Q: The target is a DUF6292 domain-containing protein from Streptosporangiaceae, or possibly one domain of it: MGTPDRTDPRGHVHRADPRGYVQAVAAALAELGLENGGAVPDDRPGGPRRVLVIHFDGGFGTENINFADAEALRLGWDEERGWTLQEVLPGRFRPFRIDYHDLGLGLVPEPSQVAEVVRRALGEDLRLRPGEGPRLRRAADDDPALEAALAPYA

The starting design is a 66-residue minibinder: SGERAIYSYYKFKEVELLNEMDEKNAEKFAKEFNKITEEMKSKGLSPEEAEKKFKELIDKYRKIVQ

Where do they meet?

A: The binder's first helix lies across target strands carrying His55, Glu71 to Arg74, Gln86 to Val88 and Phe96 to Ile98, flanked by loops bearing Asp43, Asp57 and Arg94. All structures and binding changes here are computed, with nothing measured.

Q: How does mutating the binder's methionine 21 to tyrosine alter target recognition?

A: Predicted recognition worsens. Either residue, in the loop after the first helix, makes a backbone hydrogen bond to target Arg94, so the ring adds no contact. Farther off, binder Arg4 loses its packing against target Gly58. The starting design remains the running best.

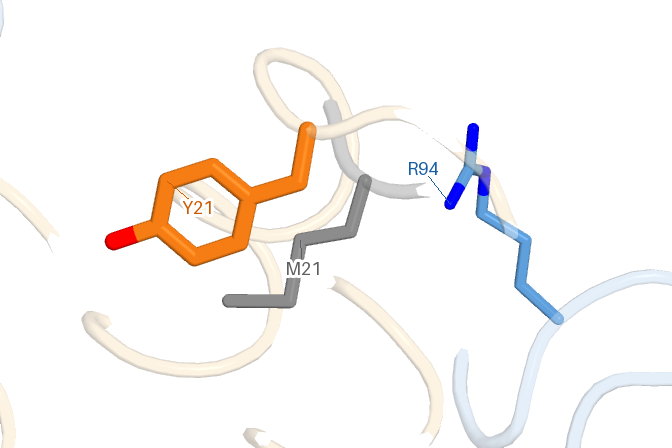
Methionine 21 to tyrosine beside Arg94, with the old side chain gray, the new one orange and target residues blue. Each close-up shows one of several predicted models, with close polar atoms joined by dashes; the text counts only contacts that most of the models share.

Q: Would asparagine 19 to glutamine make the binder better?

A: Probably, yes. Asn19, late in the first helix, packs against target Pro95 and Phe96 and hydrogen bonds to the Phe96 backbone. The longer glutamine only grazes Phe96, though binder Ala30 now meets Pro95. These contacts don't readily explain the gain, but Gln19 carries forward.

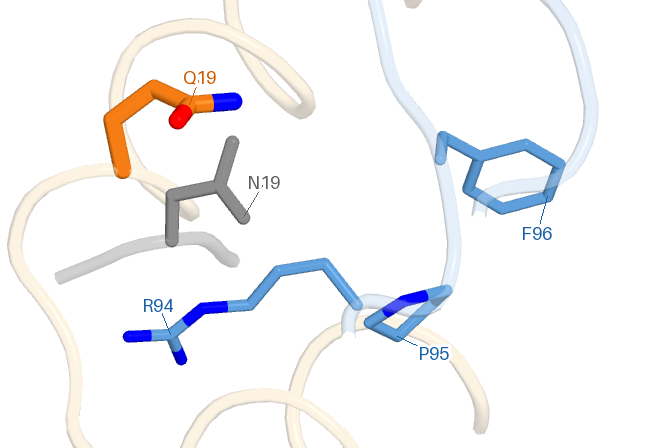
Asparagine 19 to glutamine, with target Arg94, Pro95 and Phe96.

Q: What's the verdict on arginine 62 to tyrosine?

A: Neutral, with predicted binding about the same. Arg62, in the third helix, has no persistent contact with the target, and tyrosine just brushes target Pro45. The position seems too peripheral to matter much, and arginine stays.

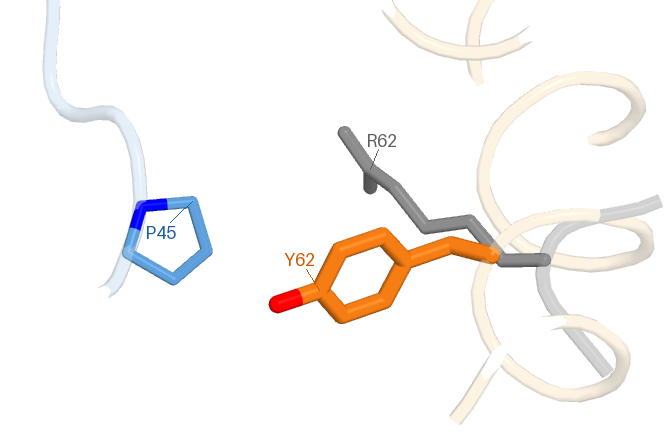
Arginine 62 to tyrosine near target Pro45.

Q: How does lysine 11 to leucine affect recognition?

A: It worsens in the model. From the middle of the first helix, Lys11 lies against target Glu71, Ala72, Val88 and Phe96. Leucine reaches only Glu71 and Val88, and binder Ala30 leaves target Pro95, although binder Tyr7 gains a hydrogen bond to Glu71. Lysine's long chain and positive tip probably suit this partly greasy, partly acidic patch better.

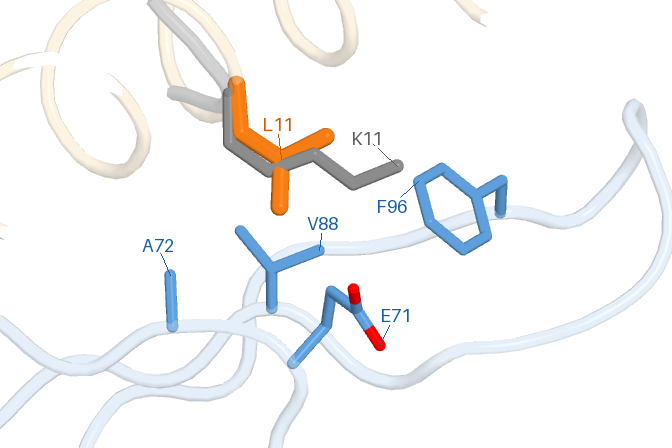
Lysine 11 to leucine, with target Glu71, Ala72, Val88 and Phe96.

Q: Would glutamate 16 to histidine improve the binder?

A: Probably not; it looks far worse. Glu16, in the first helix, forms salt bridges with target Arg44 and Arg74, despite sitting near the like-charged Asp42. With histidine, no reliable bound arrangement emerges. Losing the negative charge that pairs with those arginines is the likely cause.

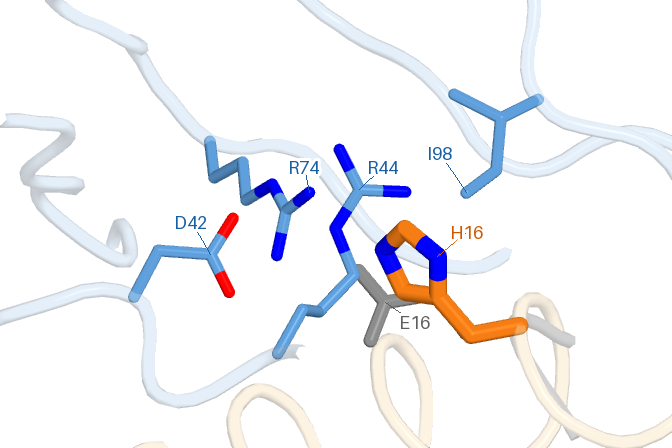
Glutamate 16 to histidine, overlaid on the earlier design's pose, with target Asp42, Arg44, Arg74 and Ile98.

Q: What's the verdict on valine 15 to leucine?

A: Strongly unfavourable, with much weaker predicted binding. Val15, in the first helix, nestles among target Val88, Phe96, Arg97 and Ile98. The leucine variant cannot be placed with confidence. Both side chains are hydrophobic, so size or shape is presumably the trouble.

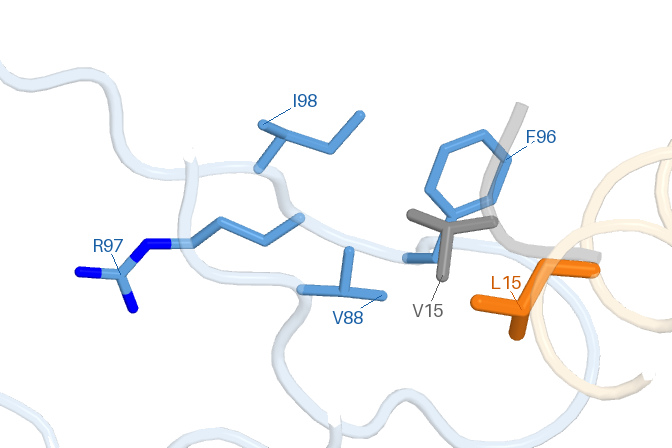
Valine 15 to leucine among target Val88, Phe96, Arg97 and Ile98.

Q: What does glutamate 14 to methionine do to recognition?

A: Predicted recognition improves. Both residues rest on target Phe96 from the first helix, but an uncharged, flexible chain plausibly suits that ring better than a carboxylate. Nearby, binder Lys11 gains a salt bridge to target Glu71, binder Leu18 packs against target Arg94, and binder Gln19 hydrogen bonds to the Phe96 backbone. This becomes the running best.

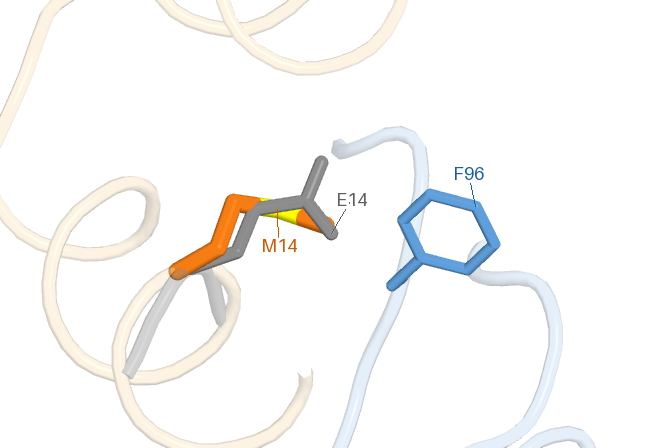
Glutamate 14 to methionine beside target Phe96.

Q: Would methionine 14 to isoleucine make it better?

A: Probably not; it looks far worse. Isoleucine loses steady contact with target Phe96. Binder Leu18 shifts onto that ring and off target Arg94 and Pro95, while binder Arg4 loses its backbone hydrogen bond to target Asp57. Hydrophobicity alone seems insufficient: a shorter, branched chain may lack the reach.

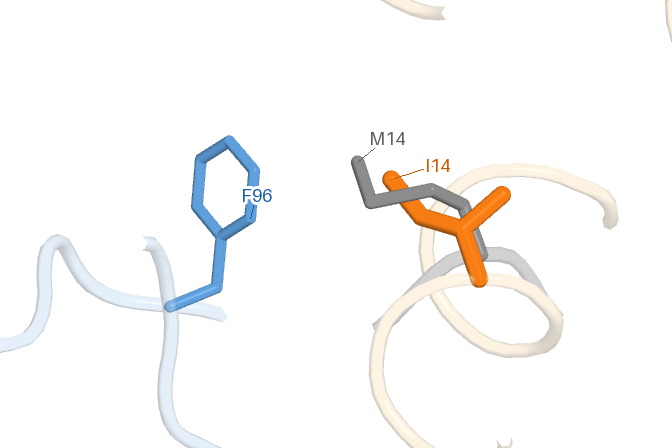
Methionine 14 to isoleucine, with target Phe96.

Q: And the verdict on valine 15 to isoleucine?

A: Strongly unfavourable for predicted binding. Valine's fit against target Val88 and Phe96 to Ile98 gives way to no dependable placement. Isoleucine keeps valine's branching and adds a single carbon, so with leucine also faring badly, the space looks too tight for anything larger.

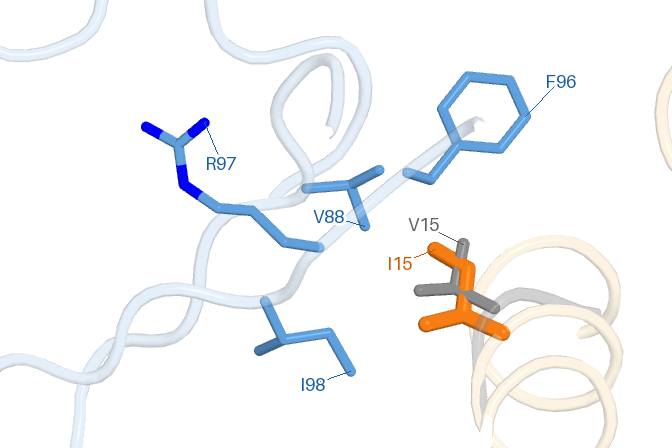
Valine 15 to isoleucine among target Val88, Phe96, Arg97 and Ile98.

Q: How does methionine 21 to threonine change recognition?

A: It is predicted to worsen. The backbone hydrogen bond to target Arg94 survives, as with tyrosine, but binder Arg4 loses its own to target Asp57. Methionine beats both a larger and a smaller replacement, for reasons the local contacts don't reveal.

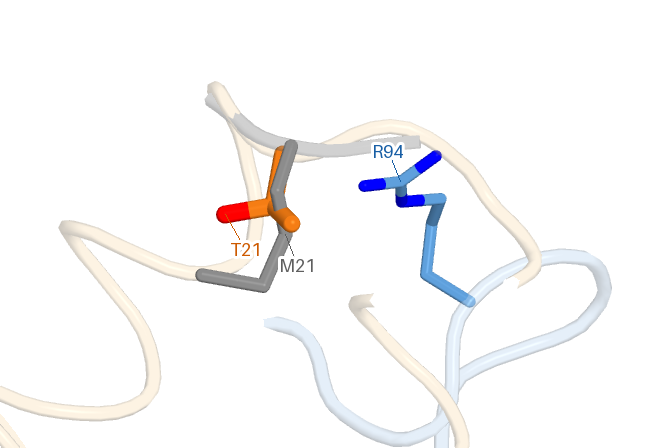
Methionine 21 to threonine beside target Arg94.

Q: Would lysine 13 to aspartate help?

A: Probably not; it looks far worse. Lys13, in the first helix, forms a salt bridge with target Asp43, and the aspartate variant has no trustworthy bound structure. Reversing the charge likely turns attraction into repulsion beside this acidic loop.

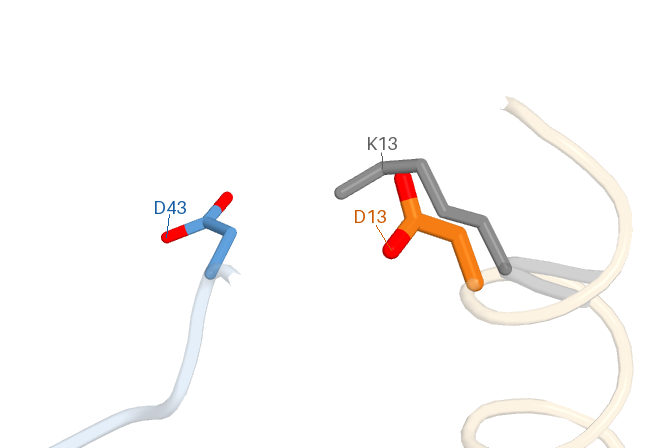
Lysine 13 to aspartate, overlaid on the earlier design's pose, with target Asp43.

Q: What's the verdict on glutamine 19 to aspartate?

A: Unfavourable, with weaker binding expected. Gln19 hydrogen bonds to the backbone of target Phe96, whereas aspartate merely skims target Arg94. Binder Leu18 also trades Arg94 for Phe96. Unlike asparagine and glutamine, aspartate has no side-chain amide to donate a hydrogen bond, which may explain the loss.

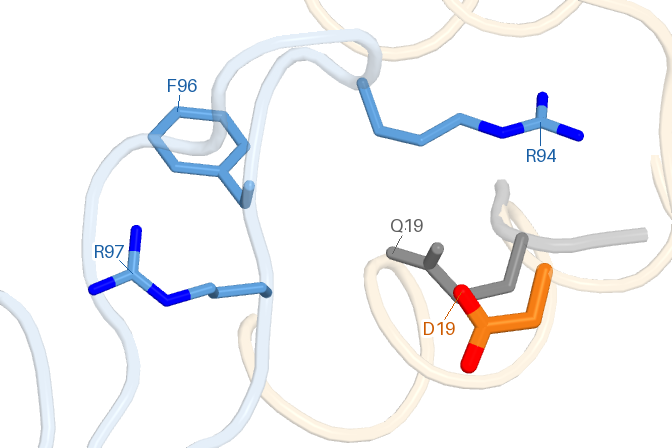
Glutamine 19 to aspartate, with target Arg94, Phe96 and Arg97.

Q: How does phenylalanine 12 to valine alter recognition?

A: Predicted recognition worsens sharply. Phe12 sits at the heart of the first helix, against target His55, Ala72 to Arg74, Gln86 to Val88 and Ile98. With valine, the model finds no convincing complex. The small side chain probably leaves empty much of the space the ring fills.

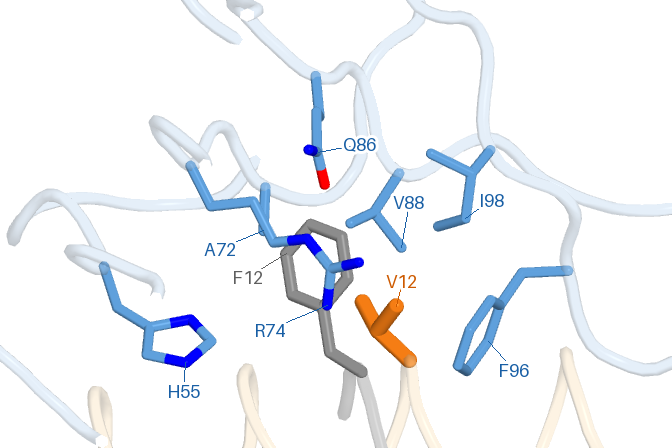
Phenylalanine 12 to valine, with target His55, Ala72, Arg74, Gln86, Val88, Phe96 and Ile98.

Q: Would serine 1 to lysine make the binder better?

A: Probably not; it looks essentially unchanged. Either residue only grazes target Asp57. Opposite charges could attract, but the chain's tip may be too mobile to hold a salt bridge. Serine stays.

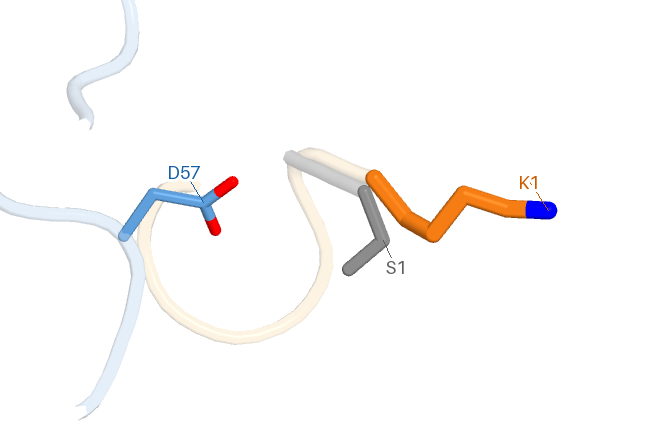
Serine 1 to lysine near target Asp57.

Q: What's the verdict on methionine 14 to phenylalanine?

A: Unfavourable: computed binding weakens. The new ring still meets target Phe96, but binder Ala30 loses contact with that residue, and binder Leu18 with target Arg94. Taken with glutamate and isoleucine, this suggests the position prefers something nonpolar, long and flexible.

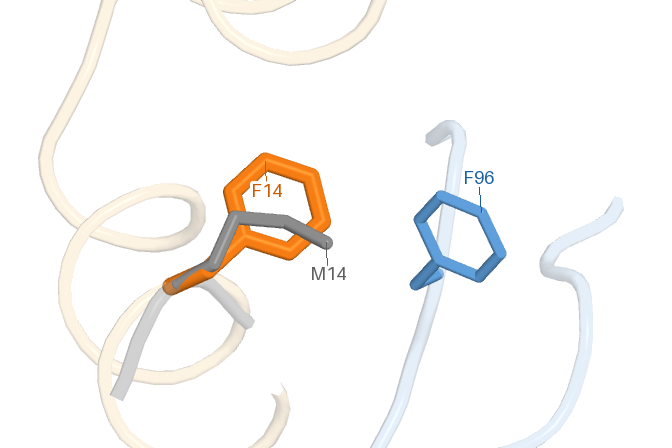
Methionine 14 to phenylalanine beside target Phe96.

Q: How does alanine 5 to isoleucine affect recognition?

A: It improves in the prediction. Ala5, early in the first helix, touches target His55 and Asp57; isoleucine keeps both and extends to Asn36 and Gly37. Elsewhere, binder Glu16 gains packing with target Ile98, and binder Glu23 with target Phe93. Binder residues 2, 4 and 5 lose backbone hydrogen bonds to Asp57, but the added packing apparently outweighs that. Ile5 joins the running best.

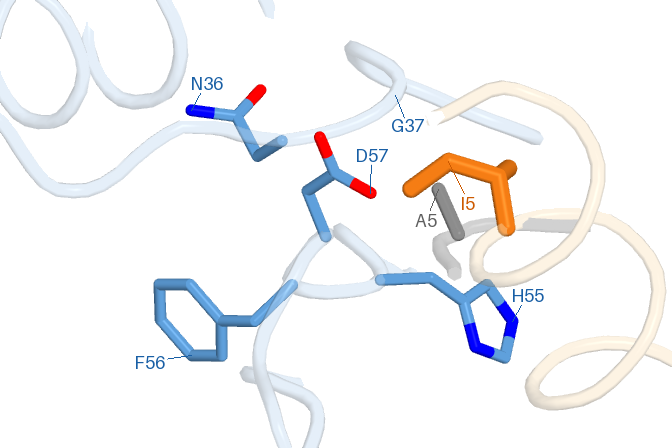
Alanine 5 to isoleucine, with target Asn36, Gly37, His55, Phe56 and Asp57.

Q: Would leucine 18 to tyrosine be an improvement?

A: Probably not; it looks worse. Leu18, near the end of the first helix, packs against target Pro95 and makes a backbone hydrogen bond to Arg94. Tyrosine keeps both, adds packing with Arg94 and Phe96, and hydrogen bonds to the Phe96 backbone. However, binder Gln19 loses its bond to that backbone, and binder Lys11 and Val15 lose packing with target Glu71 and Val88, respectively. Binder Tyr7 gains a hydrogen bond to Glu71, yet the bulky ring seems to profit at its neighbours' expense.

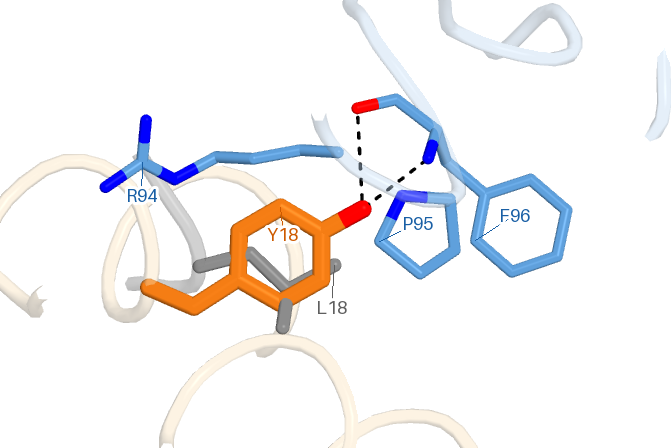
Leucine 18 to tyrosine, with target Arg94, Pro95 and Phe96.

Q: What's the verdict on alanine 26 to threonine?

A: Unfavourable, with weaker modelled binding. Both residues, in the second helix, only brush target Arg94 and Pro95. But binder Glu23 loses its salt bridge to Arg94 and its packing with target Phe93, and binder Glu16 leaves target Ile98. The extra bulk may nudge the binder out of position.

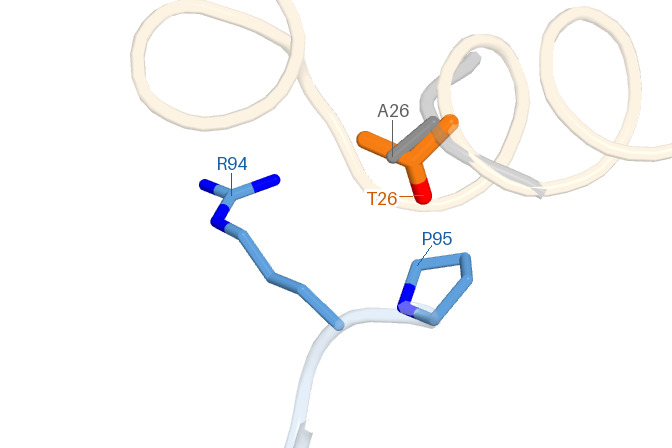
Alanine 26 to threonine near target Arg94 and Pro95.

Q: Which design comes out best overall?

A: The one combining alanine 5 to isoleucine, glutamate 14 to methionine and asparagine 19 to glutamine. It has a confidently modelled interface and is predicted to bind far better than the start: SGERIIYSYYKFKMVELLQEMDEKNAEKFAKEFNKITEEMKSKGLSPEEAEKKFKELIDKYRKIVQ

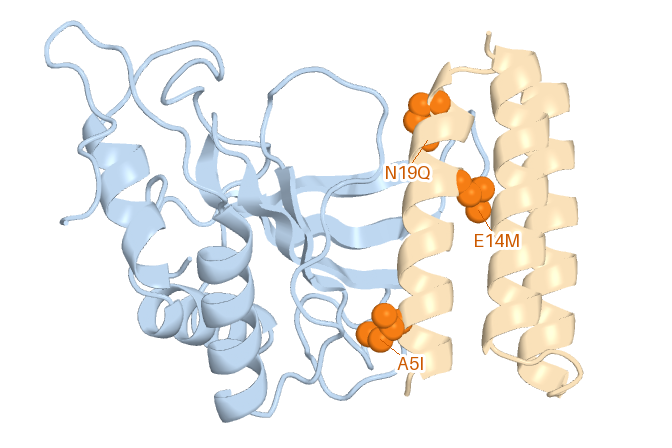
The final complex, with the target pale blue, the binder pale orange and side chains that differ from the start as orange spheres.

Q: What does this target want from a binder?

A: The predictions favour a helix with a closely fitted hydrophobic face: a large ring at binder position 12, a small valine at 15, an isoleucine at 5 reaching target Asn36 and Gly37, and a flexible methionine at 14 against target Phe96. Around it they favour matching charges, with lysines at 11 and 13 for target Glu71 and Asp43, and glutamate at 16 for target Arg44 and Arg74. Beside the target's Arg94 to Phe96 stretch, they prefer leucine at 18, glutamine at 19, methionine at 21 and alanine at 26.

They argue against shrinking position 12, enlarging 15, 18 or 26, putting branched or aromatic side chains at 14, placing aspartate at 13 or 19, or removing the charges at 11 and 16. Positions 1 and 62 look indifferent to the substitutions tried.